User: Which surface does this minibinder cover on its target, an HPr family phosphocarrier protein from Bacillaceae?

Target: MEIQKSFCVREGNFNVQNILELIQLNSSFDCEVYVKKLDKLINAKSILGTMNLFIYLRSGEEFTMILNGEDAEYAEKQITKFFEKHMSVTSTLFMG

Starting binder: DESFNKEKLIFYIKQLIEFYEFLEKVLENGEGYEERFEEFVEKFDDVDREDAREFLEEFKEVDKEEFKEFVEELIEILKELLEELQ

Backbone model:
Amino acid sequence: MEIQKSFCVREGNFNVQNILELIQLNSSFDCEVYVKKLDKLINAKSILGTMNLFIYLRSGEEFTMILNGEDAEYAEKQITKFFEKHMSVTSTLFMG
Amino acid sequence: DESFNKEKLIFYIKQLIEFYEFLEKVLENGEGYEERFEEFVEKFDDVDREDAREFLEEFKEVDKEEFKEFVEELIEILKELLEELQ
Repeated sequence: MEIQKSFCVREGNFNVQNILELIQLNSSFDCEVYVKKLDKLINAKSILGTMNLFIYLRSGEEFTMILNGEDAEYAEKQITKFFEKHMSVTSTLFMG
Repeated sequence: DESFNKEKLIFYIKQLIEFYEFLEKVLENGEGYEERFEEFVEKFDDVDREDAREFLEEFKEVDKEEFKEFVEELIEILKELLEELQ
């Protein structure tokens, strides 16, 4: 099962500690977790890839989480909660 | 629970500091560091190595002065956070 969900950065930028916690969360799922931004696709369980992508995000930029595996629905809910609780990010309408 | 997350966090921070300090040296010294990049990333798992190689390709296209200033700030933040976590 594959789920894609788009997010938009609202204000400011992500702090280092929250990005590290996001990596730990992503690593806890069995499904594959990827982040797509423009023409770049990175493994969101990767410390280097995820830090380098998220630390440069600015207000108004968009990215898409791509989840593929049996626990993808659970992962999507946990990741969305994480972004809403710990980061200045809103989920936007999905592009079908 | 918190102490478990703390140990992983410390490990990640140390790995990131080493990575960003390596990139800083690449910016200062230029080409010769590409061979050492492969030796440096051996301590990371296969997933991180692939992303590190892709980042190196993007690294060649970034504004080097802006990136250097940003990386210096990142290293400082990471070291301060590491000291707090103790």

Expert: Mostly a helical face, with target V16, L20, I23, I47, L48, M51, I55 and Y56 bordered by polar Q24, K40, S46 and N52. Every structure and binding effect here is computed, not measured.

User: What does L16K/D51N do to the starting binder?

Expert: It is predicted to bind far worse. Binder L16, in helix 1, lies against target I47 and M51, while D51, in helix 3, hydrogen-bonds to target S46. The variant has no reliable placement. Burying lysine's charge is a plausible cost, though the two swaps cannot be separated.

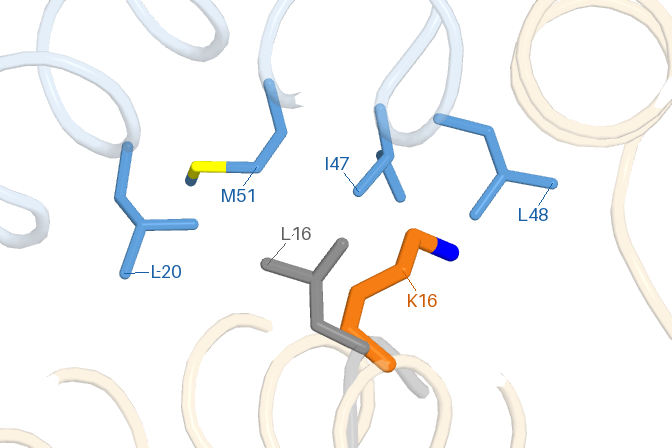
L16K on the earlier pose near target I47, L48 and M51, with the old side chain gray, the new orange and target residues blue. Only one of the repeated predictions is pictured each time, with dashes for its possible hydrogen bonds; the description keeps to bonds found in a majority of the models.

User: And N5D/V47I/F70R?

Expert: This variant ranks worse in the prediction. Originally, binder N5 makes a backbone hydrogen bond with target Q24, loop residue V47 touches target N43 and S46, and F70 in helix 4 covers target I55 and Y56. The new arrangement is too uncertain to single out a cause.

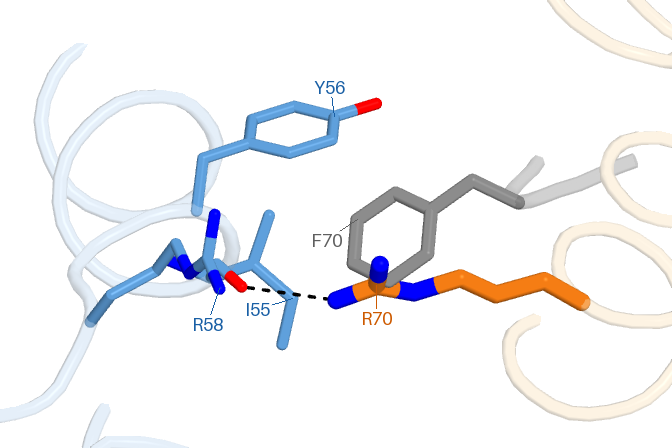
F70R beside target I55, Y56 and R58.

User: What about D48Y/I77W?

Expert: It is a much poorer predicted binder, with no dependable pose. Binder D48, in a loop, hydrogen-bonds to target S46 and the I47 backbone, and I77 in helix 4 meets target V16. Large rings may disrupt either spot.

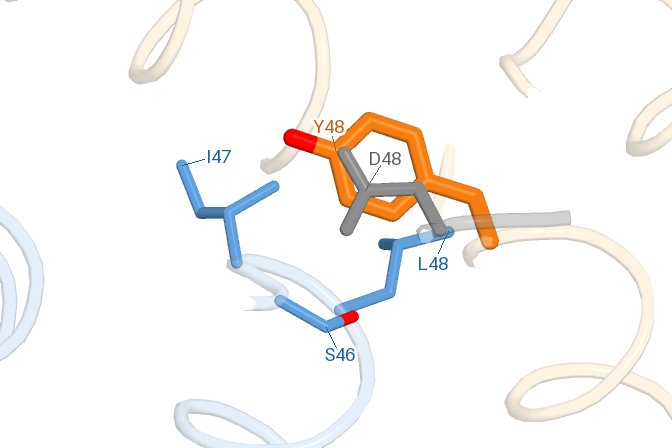
D48Y near target S46, I47 and L48.

User: How does L16M fare alone?

Expert: It comes out behind in the prediction. Methionine stays nonpolar, yet its placement is unresolved. Leucine's particular shape seems to matter against target I47 and M51.

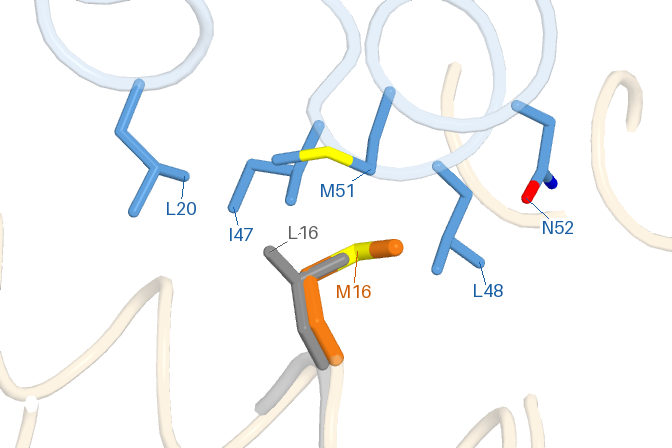
L16M among target L20, I47, L48 and M51.

User: What happens with L74H/I77Q?

Expert: The pair is computed to be unfavorable. These helix 4 positions touch target I55 and V16, respectively. Polar replacements probably suit those greasy partners poorly, though no trustworthy pose shows how.

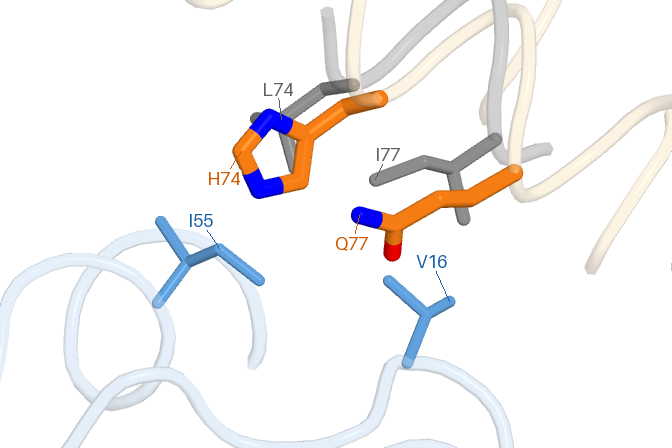
L74H and I77Q with target V16 and I55.

User: And L9E/F55V/E73Y?

Expert: This is predicted to bind better and becomes the working design. In helix 1, binder E9 keeps leucine's contact with target L20 and adds a hydrogen bond to Q17. V55 in helix 3 touches target N52 as phenylalanine did, and position 73 has no lasting contact before or after. Binder D51 also reaches target I42. The new hydrogen bond may help, but no swap is isolated.

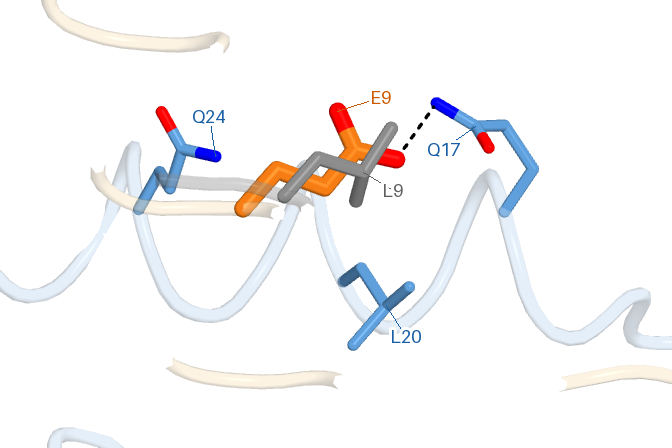
L9E near target Q17, L20 and Q24.

User: What does F70K/L74M do on that background?

Expert: It comes out far ahead in the prediction, and both swaps carry forward. Binder L74 only grazes target V16 in the preceding model, whereas M74 lies across M51, I55 and Y56. K70 gives up phenylalanine's contact with target I55 but stays against Y56, adding a backbone hydrogen bond. Binder F59 also meets Y56, while helix 1 loses contacts with target I23 and Q24. Flexible methionine plausibly fills the nonpolar patch better, though the credit belongs to the pair.

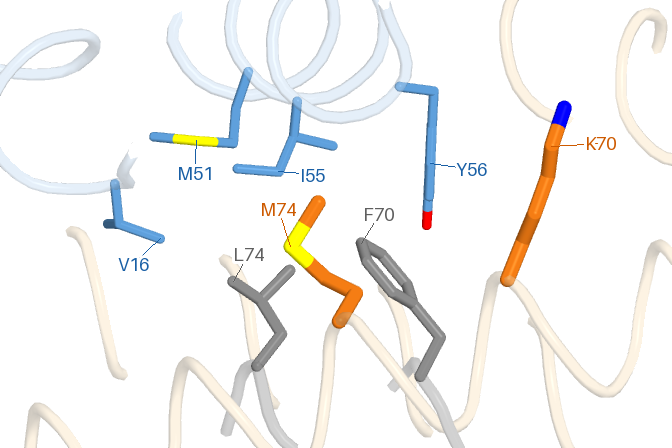
L74M and F70K with target V16, M51, I55 and Y56.

User: How about E61W?

Expert: It is a poorer predicted binder. Binder E61, in helix 3, just brushes target K40, and tryptophan finds no consistent partner. Binder D48 loses its packing against target I47, and M74 against target Y56. Removing a negative charge near lysine may contribute.

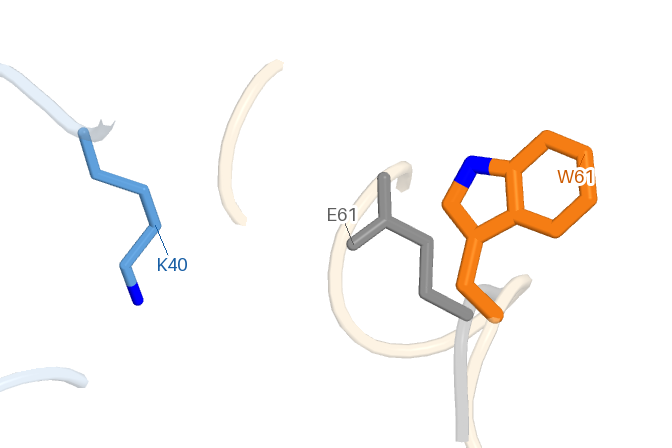
E61W near target K40.

User: And Y20K/E58L?

Expert: That is computed to be strongly unfavorable. Binder Y20 in helix 1 and E58 in helix 3 both hydrogen-bond to target N52. Leucine cannot make that bond, and lysine brings a positive charge to the interface. Either could matter, as the variant has no convincing pose.

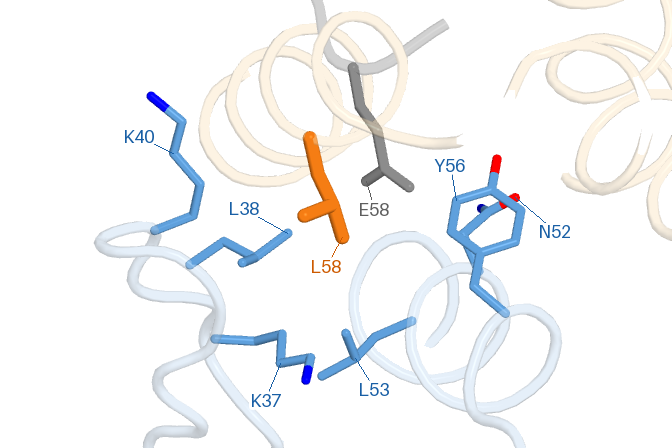
E58L near target K40, N52 and Y56.

User: What does V47I do by itself?

Expert: It ranks better in the prediction and joins the working design. The binder's valine touches target N43 and S46, while isoleucine instead meets the target's I47 and L48. Binder Y20 and V55 also reach L48, although F44 leaves it and E9 loses its bond to target Q17. The extra carbon seems to favor nonpolar partners. This swap also appeared in an unfavorable triple, so a group's outcome need not describe each member.

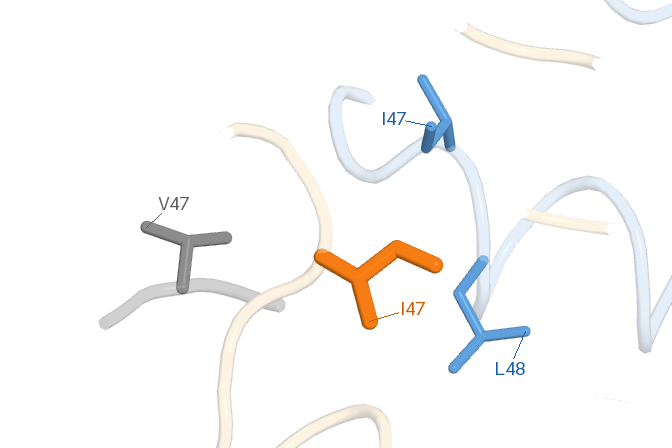
V47I beside target I47 and L48, with the old binder laid onto the new pose.

User: Then I47M/Y73L?

Expert: Predicted binding is far worse. Binder M47 abandons target I47 and L48 for N43. Binder Y73, by now resting on target I55, becomes a leucine that only skims target R58. Other contacts with target L48 and the salt bridge from binder E58 to target K40 vanish too. Both swaps give up nonpolar packing, which may explain the drop.

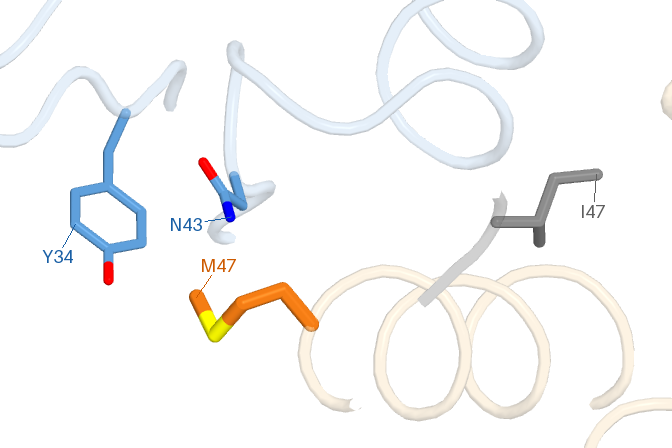
I47M near target Y34 and N43, with the old binder laid onto the new pose.

User: What about Y12W/I75V/L81A?

Expert: It is a better predicted binder and becomes the working design. In helix 1, binder W12 keeps tyrosine's contacts with target L20 and I47 and extends to I23 and Q24. A81 retains target V16 but loses Q17, and position 75 stays off the interface. Binder F4 gains target E21 and F82, and N5 regains its bond to Q24. The broader ring is a plausible contributor, but is not tested alone.

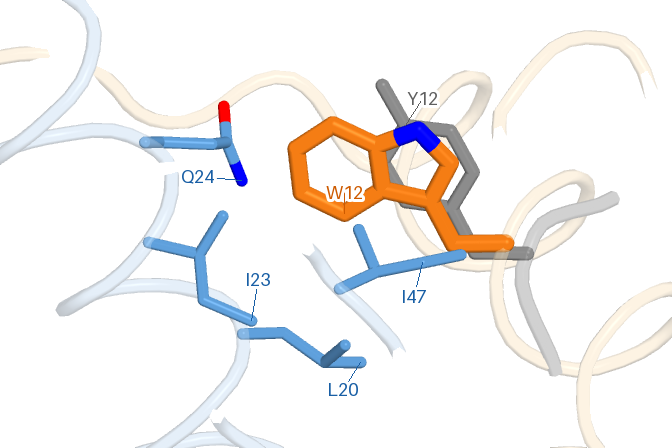
Y12W against target L20, I23, Q24 and I47.

User: And I13F/L16M/K70Y?

Expert: It falls far behind in the prediction and cannot be placed reliably. The swaps disturb binder I13 against target V16 and L20, binder L16 against target I47, L48 and M51, and binder K70 against target Y56. L16M is already unfavorable alone, and the rings may add crowding.

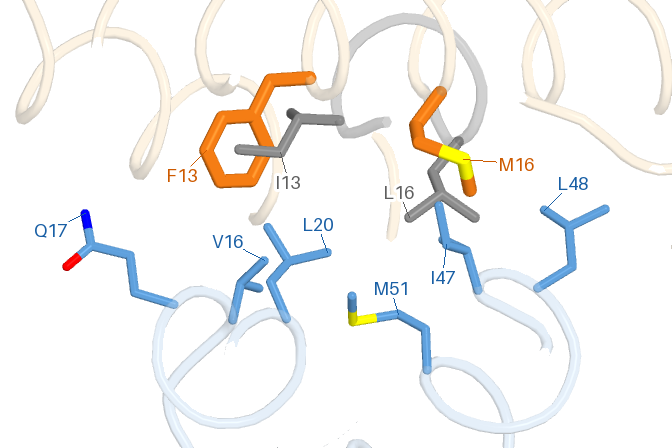
L16M and I13F near target V16, L20, I47 and M51.

User: How does L16I/Y20E/E58Q compare?

Expert: It is predicted to bind much worse. Binder I16 keeps only target M51, losing I47 and L48. E20 still hydrogen-bonds to target N52 but leaves L48. Q58 touches target K40 without the salt bridge or the bond to N52, and binder F4 loses its contacts. Thinner nonpolar coverage and the missing charge pair could both contribute.

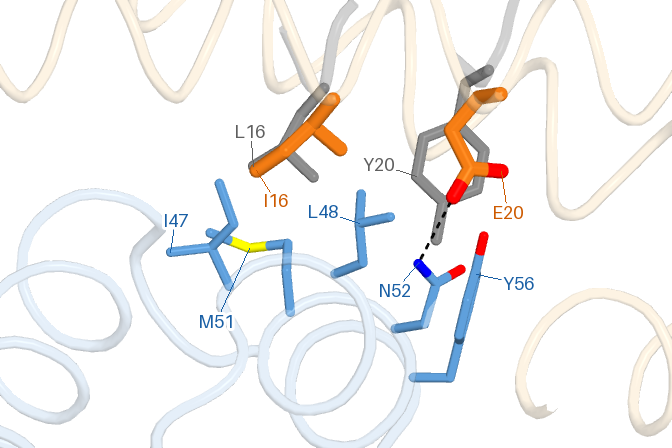
L16I and Y20E with target I47, L48, M51 and N52.

User: What about D51E/F59Y?

Expert: It ranks about the same in the prediction, so the working design stays. The longer acid at binder position 51 preserves the hydrogen bond to target S46. Binder Y59 trades packing against target Y56 for a hydrogen bond to N52, perhaps an even exchange.

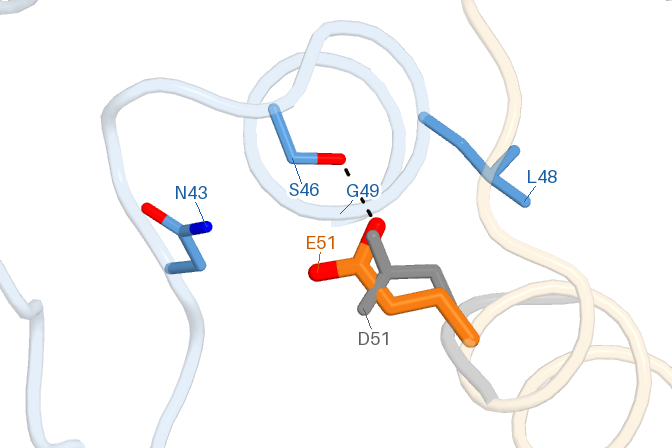
D51E near target N43, S46 and G49.

User: And Y73F/L78E?

Expert: The pair is computed to be very unfavorable, with no credible pose. Binder Y73, against target I55, loses only its hydroxyl, while L78 in helix 4 becomes charged beside target V16. The charge is the likelier problem, though that is an inference.

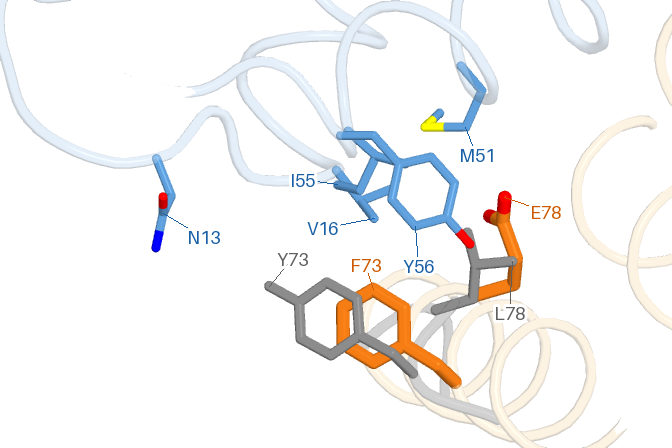
Y73F and L78E near target V16, I55 and Y56.

User: What does Y20L do?

Expert: Predicted binding is essentially unchanged, and the swap is not kept. Binder Y20 touches target L48 and hydrogen-bonds to N52, while leucine holds neither contact. Binder Y73 shifts from target I55 to Y56, and M74 gains target N52, which may compensate. Tyrosine's bond thus looks dispensable, and its loss alone is unlikely to explain the earlier outcomes with lysine or glutamate.

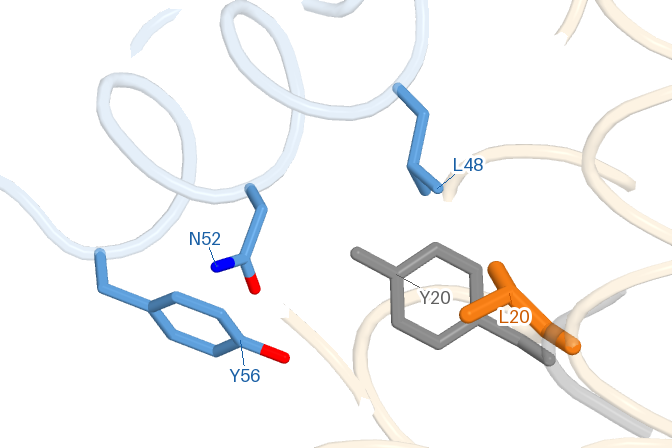
Y20L near target L48, N52 and Y56.

User: Which design is best overall, and what does this target want?

Expert: The best carries L9E/Y12W/V47I/F55V/F70K/E73Y/L74M/I75V/L81A. It is predicted to bind far better than the start, with a confidently modelled interface.

Final binder: DESFNKEKEIFWIKQLIEFYEFLEKVLENGEGYEERFEEFVEKFDDIDREDAREVLEEFKEVDKEEFKEKVEYMVEILKEALEELQ

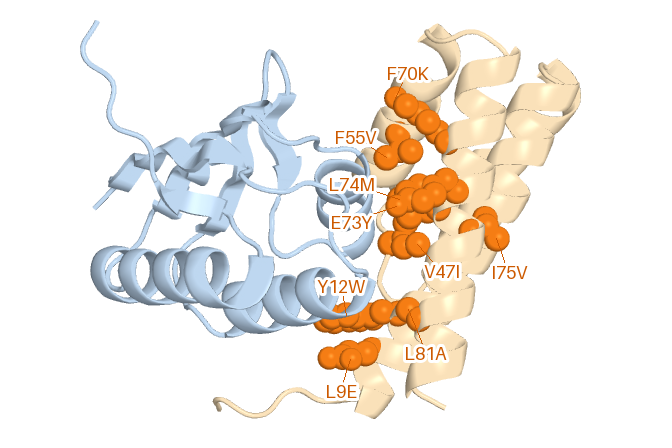
The whole final complex, with the target pale blue, the binder pale orange and side chains that differ from the start as orange spheres.

The predictions favor well-fitted nonpolar side chains across the target's helical face. Single swaps give the clearest support to binder L16 and I47, which cover the target's I47 and L48, with L16 also reaching M51. Grouped swaps support a broad aromatic at binder 12 over target L20 and I23, and methionine at 74 with lysine at 70 around target I55 and Y56. Binder I13, I77 and L78 supply aliphatic cover for target V16.

At the polar rim, the predictions favor keeping an acid at binder 51 for target S46, and glutamate at 58 for target K40 and N52, though neither is tested alone. Binder 20 accepts tyrosine or leucine.

They argue against replacing binder L16, even conservatively, and against tryptophan at 61. More tentatively, they disfavor charges at 16, 20 or 78, polar residues at 74 and 77, and large rings at 13, 48 or 77.